# Reading a minibinder interface on peptide-methionine (R)-S-oxide reductase

The surface covered by this binder consists mostly of loops, bordered by a short stretch of helix and a few strand residues. It mixes charged side chains, notably arginines and aspartates, with an aromatic patch of tryptophan, histidine and phenylalanine. It belongs to a eukaryotic peptide-methionine (R)-S-oxide reductase, an enzyme that repairs oxidized methionine in proteins.

Target sequence: MASPASTVKSEEEWRAILSPEQFRILRDKGTEPRGTGEYDKFFEEGTYQCAGCNTPLYKSTTKFNSGCGWPAFFEGLPGAITRSPDPDGRRTEITCSACGGHLGHVFKGEGFNTPTDERHCVNSISVKFVP

The starting design was a 69-residue minibinder with three helices, the first two of which faced the target.

Starting sequence: QSEKERVENELYEVKTLAYRLLKKNPGDKELMRIFYEIEDLIYFESSPEEIKEVLKKYYKKLEEYLAAQ

Predicted complex (target, then binder):
């Protein structure tokens, strides 16, 4: 994905293009309530883009049913996902590499029958599905 | 709406508040601890009783940060 050199937006610019709930999740590191997200139990063929900057993040072929109450993917598109260990060392945040939007957290070694044994636990509000 | 859902919704709101305060007080270890303890409650699906106890513990402290702005 070719991104403009300047994908950085001010907080005011983000507020102008994001809904209040998108801003709360993408820019304020919020979490959507468990089991409420549009894509929690959604399994259609397509691509998931960052809701803020439209960068492709996940393909539907990596989506799986984790039963945790949030959309789950076992692998992001190349270069699309940035991992940042939380300061307390307990979890690892995942963000959109292009705009820094908060997606959720990635968990490893949970024993799911997937190629990576990783679970990208992603807020539905952080992404937009494109068929 | 169950009491469980109501208590959990408050938890998500308090998480957002804690992060907004942390943005205004970068490096504040108490706010970081509060924010990440709230994350634990969310991800480990804590009981309503445990959530209420933790929120009660931090409620006054978060209000003090708000008043100091």
């Amino acid at each position: 994905m070719a991104s403009p050199a300047s994908t950085v937006k001010s907080e005011e610019e983000w507020r102008a293009i994001l809904s209040p709930e998108q801003f709360r999740i993408l820019r304020d590191k919020g979490t959507e309530p468990r089991g409420t997200g549009e894509y929690d139990k959604f399994f259609e063929e397509g691509t998931y883009q960052c809701a803020g900057c439209n960068t492709p993040l996940y393909k539907s072929t990596t989506k799986f049913n984790s039963g945790c109450g949030w959309p789950a993917f076992f692998e992001g598109l190349p270069g699309a996902i940035t991992r940042s260990p939380d300061p307390d060392g307990r979890r690892t945040e995942i963000t959109c590499s292009a705009c820094g939007g908060h997606l959720g957290h990635v968990f490893k070694g949970e024993g799911f029958n997937t190629p990576t044994d990783e679970r990208h636990c992603v807020n539905s509000i952080s992404v937009k599905f494109v068929p | 709406q169950s009491e469980k859902e109501r208590v959990e919704n408050e938890l998500y709101e308090v998480k957002t508040l804690a992060y907004r305060l942390l943005k205004k007080n970068p490096g504040d270890k108490e706010l970081m601890r509060i924010f990440y303890e709230i994350e634990d409650l969310i991800y480990f699906e804590s009981s309503p009783e445990e959530i209420k106890e933790v929120l009660k513990k931090y409620y006054k402290k978060l209000e003090e940060y708000l008043a100091a702005q």

Every structure and every effect on binding described here is a computational model's plausible guess, and none was measured. Each mutant was built on the current lead, meaning the best design up to that point, and compared with it. Swaps always refer to binder residues.

## 1. Mutant D40W

Binder D40, on helix 2, formed salt bridges with target R90 and R91. The D40W mutant was assessed against the starting design, and its predicted binding was far worse. The model could not place it on the target with confidence. Tryptophan probably failed because it put a bulky, neutral ring where two arginines had been paired with a negative charge.

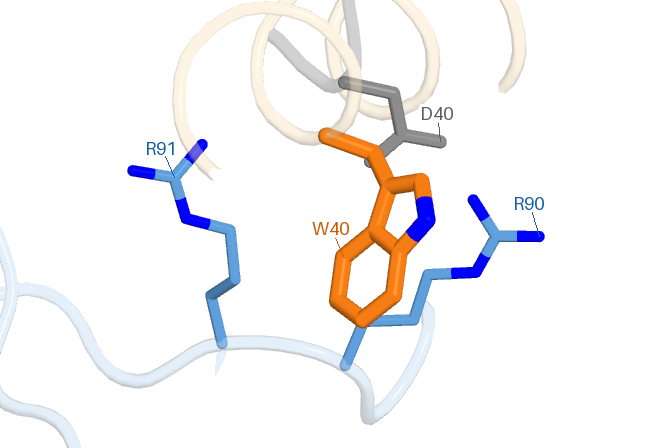
D40W beside target R90 and R91, with the old side chain in gray, the new one in orange and target residues in blue. The close-ups each come from a single predicted structure, whose polar contacts are dashed; the text follows the consensus of the predictions, so the two can differ.

## 2. Mutant T16A and F35Y

Binder T16, on helix 1, lay against target R24 and hydrogen-bonded to it, while binder F35, on helix 2, rested on target K29. With T16A and F35Y, the modelled complex seemed much more loosely bound. No reliable arrangement emerged. One swap removed a hydroxyl and the other added one, and this mutant alone could not separate their effects.

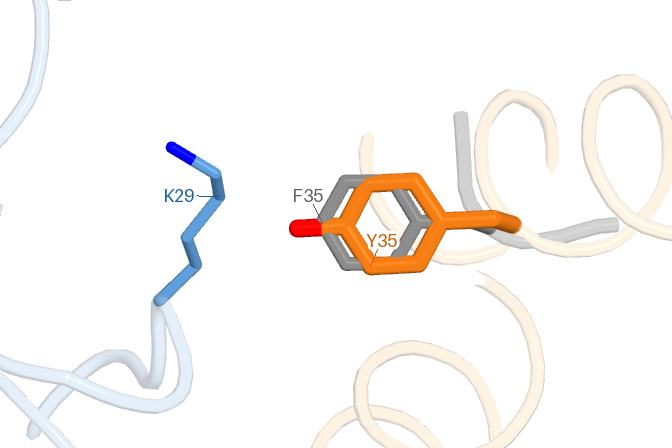
F35Y near target K29, with the mutant overlaid on the earlier design's pose.

## 3. Mutant T16A

T16A was next made alone, replacing the threonine that touched target R24. Predicted recognition of the target was far poorer than in the current lead, and the binder's position became uncertain. Alanine lacks both the hydroxyl and the branching methyl of threonine, so it likely gave up a hydrogen bond and close packing together.

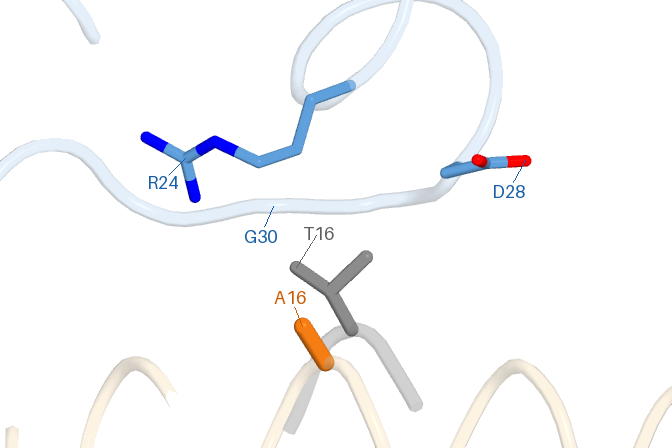
T16A with target R24, D28 and G30.

## 4. Mutant Y19D and M32L

Binder Y19, on helix 1, lay across target D28 and K29, whereas binder M32, on helix 2, only grazed target P87. Adding Y19D and M32L was predicted to make binding much weaker. There was no trustworthy structure to inspect. Losing the ring and putting an acid beside target D28 was a plausible cause, although M32L could have contributed.

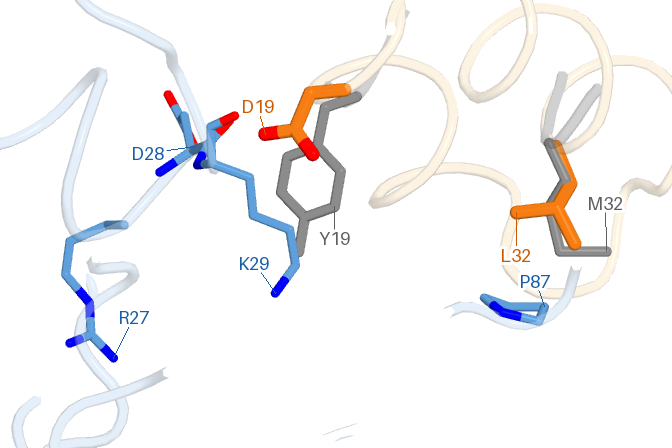
Y19D and M32L overlaid on the earlier pose, with target R27, D28, K29 and P87.

## 5. Mutant Y19R and D40G

Y19R replaced the ring over target D28 and K29, and D40G replaced the partner of target R90 and R91. In simulations, this mutant bound far less favorably than the current lead, with no well-defined placement. Arginine might in principle pair with target D28, but glycine cannot form salt bridges and tends to destabilize helices. Either swap, or both, could have been responsible.

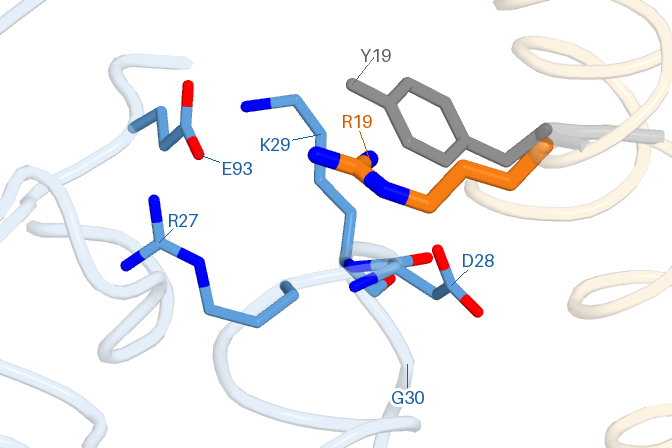
Y19R overlaid on the earlier pose, with target R27, D28, K29, G30 and E93.

## 6. Mutant F35Y

F35Y alone added a hydroxyl to the binder ring that rested on target K29. When the mutant was weighed against the current lead, its computed binding was judged far worse. The model settled on no dependable complex, so the contacts could not explain why so small a change cost so much in this sequence.

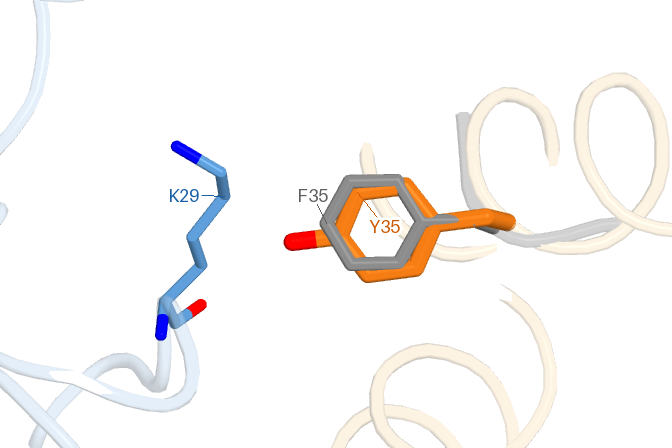
F35Y superimposed on the earlier pose beside target K29.

## 7. Mutant K4E and I42L

Binder K4, on helix 1, had no lasting contact with the target. Binder I42, on helix 2, sat against target W70 and used its backbone to hydrogen-bond to target R34. With K4E and I42L, the predicted complex seemed more loosely bound.

Binder E4 stayed out of contact, and L42 kept the backbone bond but lost the packing against target W70. Binder E45 also let go of target R34. Leucine branches farther from the backbone than isoleucine and may have fitted less well, though the charge reversal could not be excluded.

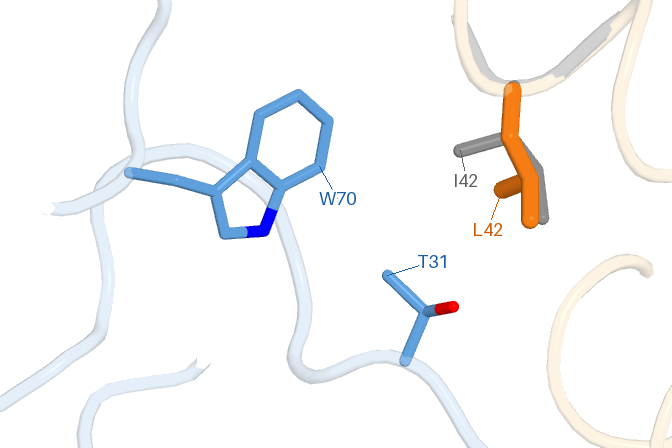
I42L with target T31 and W70.

## 8. Mutant M32I and E39N

Binder M32 brushed target P87. Binder E39, on helix 2, made a salt bridge with target R91 and a hydrogen bond to target H105, while sitting near the like-charged target D86. With M32I and E39N, modelled recognition was far poorer than in the current lead, and the docking was unreliable. The shorter, neutral asparagine may have missed both partners, but its effect was not separated from that of M32I.

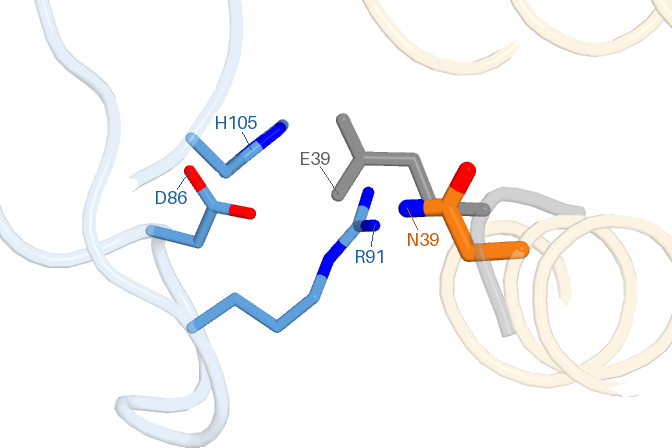
E39N with target D86, R91 and H105.

## 9. Mutant E8L and E45A

Binder E8, on helix 1, made no consistent contact, while binder E45, in the loop after helix 2, leaned on target R34 and formed a salt bridge with it. Adding E8L and E45A was expected to weaken binding. Neither new side chain engaged the target, although binder Y43 gained a backbone hydrogen bond to target R34. The lost charge pair was the likelier cause, but neither swap was tried alone.

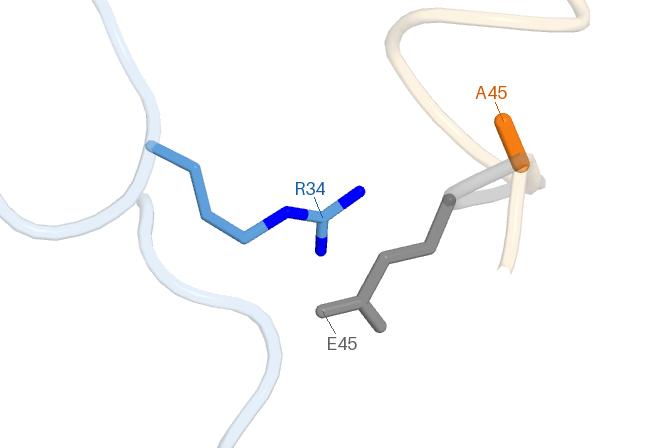
E45A beside target R34.

## 10. Mutant K15E and D40E

Binder K15, on helix 1, hydrogen-bonded to target T31 and the backbone of target K29, and binder D40 paired with target R90 and R91. In simulations, the mutant carrying K15E and D40E bound much less favorably than the current lead. Its placement was left in doubt. Glutamate cannot donate hydrogen bonds as lysine does, which made K15E a reasonable suspect, though lengthening the acid at position 40 might also have mattered.

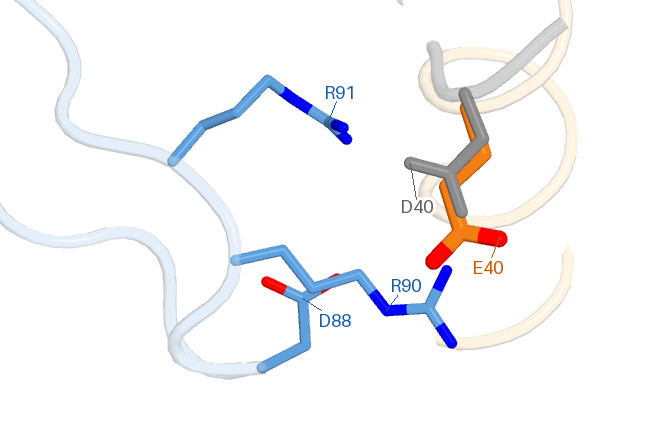
D40E overlaid on the earlier pose, with target D88, R90 and R91.

## 11. Mutant D40T

D40T put a small polar residue in place of the aspartate bridging target R90 and R91. Set against the current lead, its predicted binding was judged far worse, and no convincing complex formed in the model. Threonine is close to aspartate in size, so the missing charge seemed a better explanation than bulk.

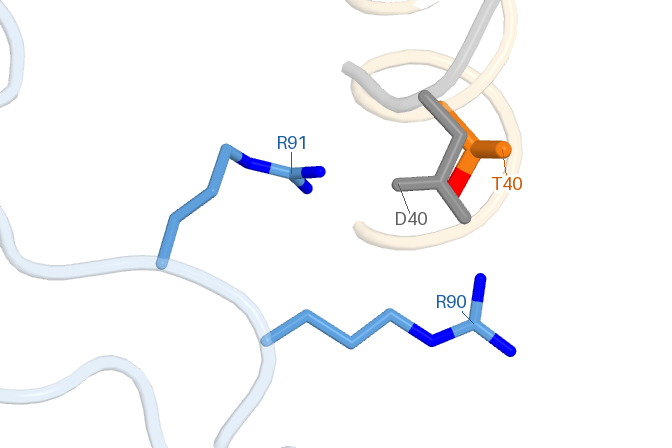
D40T superimposed on the earlier pose, with target R90 and R91.

## 12. Mutant F35D

F35D exchanged the binder ring lying on target K29 for an acid. With this swap, the computed complex seemed far more loosely bound, and its geometry was uncertain. An aspartate near a lysine can look attractive, but any such attraction apparently did not make up for the ring. The starting design remained the current lead.

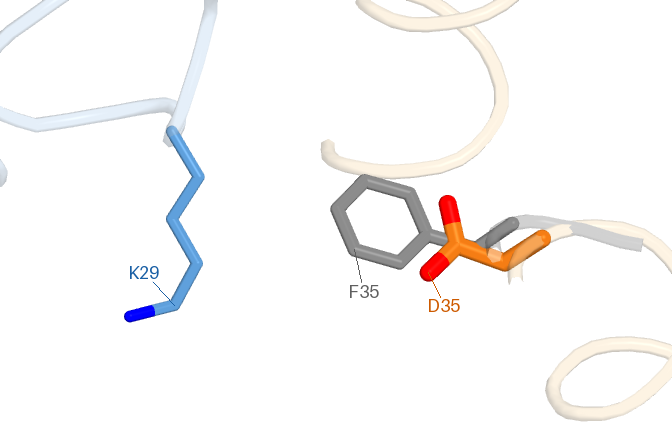
F35D overlaid on the earlier pose beside target K29.

## 13. Mutant F35Y and F44E

Binder F35 rested on target K29, and binder F44, in the loop after helix 2, made only glancing contact with target R91. With F35Y and F44E, predicted recognition improved, and both swaps were carried forward into the current lead.

Binder Y35 hydrogen-bonded to the backbone of target K29, and E44 formed salt bridges with target R90 and R91. Binder D40 now sat near the like-charged target D88. Three links disappeared: binder K15 to the target K29 backbone, the binder Y36 backbone to target R91, and the salt bridge from binder E39 to target R91.

This mutant differed from mutant 6 only by F44E, so the glutamate made the difference when Y35 was present, probably by giving the arginine pair another acidic partner. Whether Y35 itself helped remained unknown.

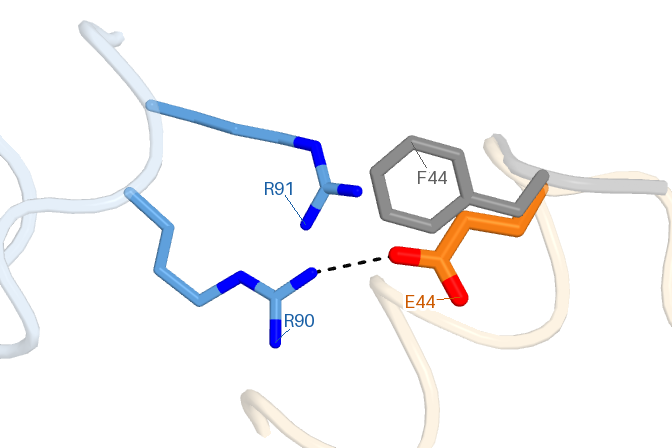
F44E with target R90 and R91.

## 14. Mutant D40I

In the current lead, binder D40 lay near target D88 and shared target R90 and R91 with binder E44. Adding D40I was predicted to make binding much weaker, and the model lost confidence in the complex. Even with E44 present, the arginines apparently still needed an acid at position 40.

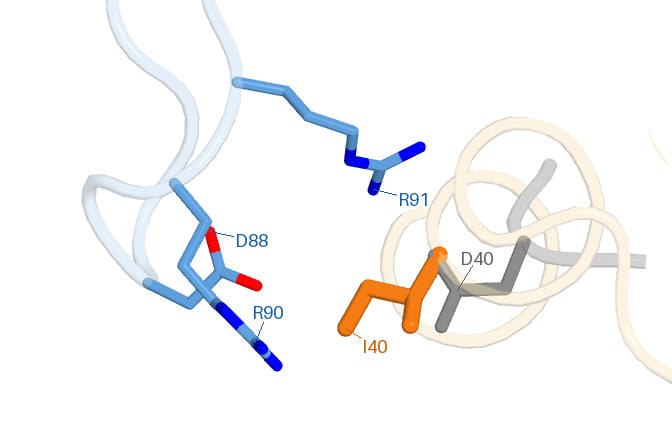
D40I with target D88, R90 and R91.

## 15. Mutant Y19K

Y19K placed a flexible, positive side chain where the binder's tyrosine had covered target D28 and K29. In simulations, it bound far less favorably than the current lead, with no secure placement. This single swap suggested that the broad ring mattered more than a possible charge pair with target D28, consistent with the earlier mutants containing Y19D and Y19R.

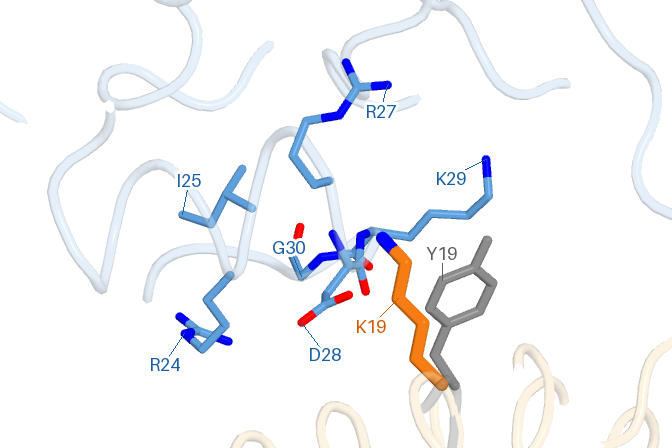
Y19K overlaid on the earlier pose, with target residues including R24, D28 and K29.

## 16. Mutant E39K

Binder E39 now touched and hydrogen-bonded to target H105, still close to the negative target D86. The E39K mutant was compared with the current lead, and its computed binding was judged far worse.

Yet binder K39 kept both contacts with target H105 and gained a salt bridge to target D86. Binder K15 replaced Y35 in bonding to the target K29 backbone, and binder I42 lost contact with target T31. These changes did not readily explain so large a loss, though a positive charge near target R91 may have been unfavorable.

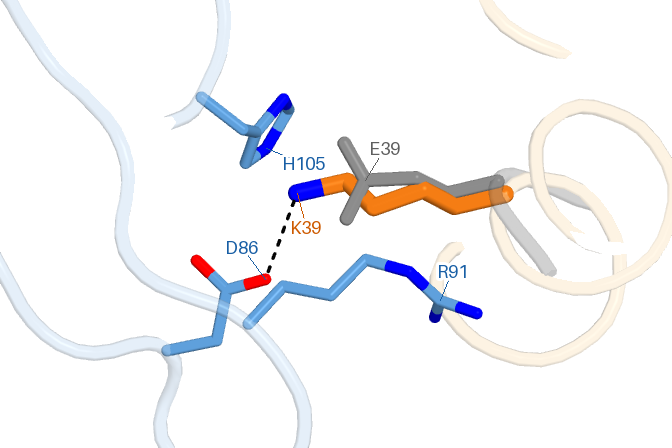
E39K with target D86, R91 and H105.

## 17. Mutant L62R

Binder L62 sat on helix 3 and had no persistent contact with the target. With L62R, the modelled complex seemed more tightly bound, and the swap joined the current lead.

Binder R62 did not engage the target either. Elsewhere, the backbones of binder Y12 and Y43 gained hydrogen bonds to target R24 and R34, respectively. Binder K15 took over from Y35 at the target K29 backbone, and binder I42 lost contact with target T31. The benefit was presumably indirect, perhaps through helix packing or overall charge, but the contacts did not reveal how.

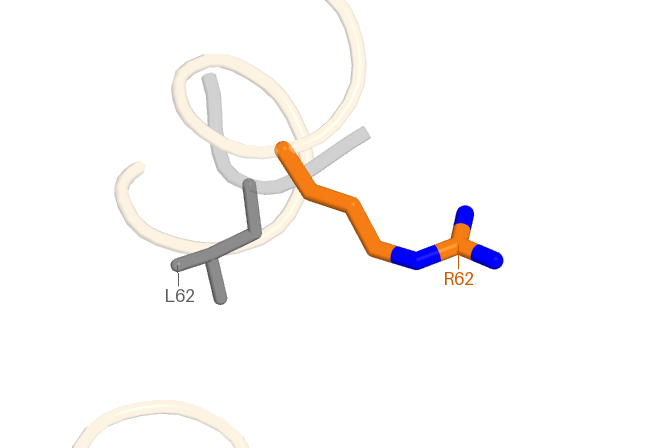
L62R, with no target residue near enough to be drawn.

## 18. Mutant D40E

Binder D40 lay against target R90, formed salt bridges with target R90 and R91, and remained near target D88. With D40E, predicted recognition was about equal to that of the current lead, so the swap was not kept.

Binder E40 retained the salt bridge to target R90 and rested against target R91, while binder E44 lost its bridge to target R90. Preserving the charge probably made the extra length tolerable. This also pointed toward K15E as the problem in mutant 10, although the surrounding sequence differed.

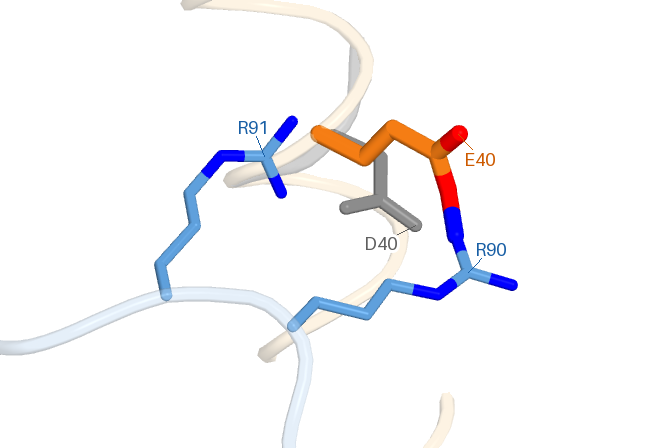
D40E with target R90 and R91.

## What this target wants from a binder

The best design was mutant 17, carrying F35Y, F44E and L62R. Its interface was modelled with confidence, and its predicted binding was far better than that of the start.

Final sequence: QSEKERVENELYEVKTLAYRLLKKNPGDKELMRIYYEIEDLIYEESSPEEIKEVLKKYYKKREEYLAAQ

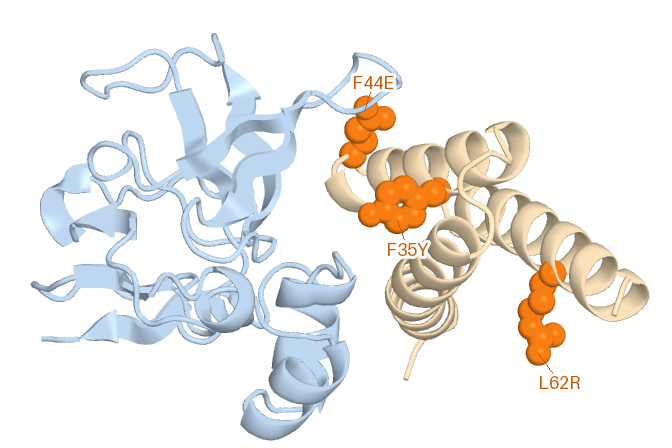
The whole final complex, with the target in pale blue, the binder in pale orange and side chains that differ from the start as orange spheres.

The predictions favored, above all, acids facing target R90 and R91: aspartate or glutamate at binder position 40, supported by glutamate at 44. On helix 1, they favored threonine at 16 against target R24 and tyrosine at 19 over target D28 and K29. Less directly, they supported a hydrogen-bond donor at 15 for target K29 and T31, and isoleucine at 42 against target W70.

Other binder residues carried the modelled interface but were never varied. R20 and K23 paired with target D28, Y12 covered target T31 to P33, Y36 covered target D86 to D88, and Y43 met target W70, R91, H105 and F107.

The predictions argued against neutral residues at binder position 40, charged ones at 19, alanine at 16, aspartate at 35 and lysine in place of E39. Tyrosine at 35 was accepted only alongside E44, so a swap's predicted value on this surface could depend on what accompanied it.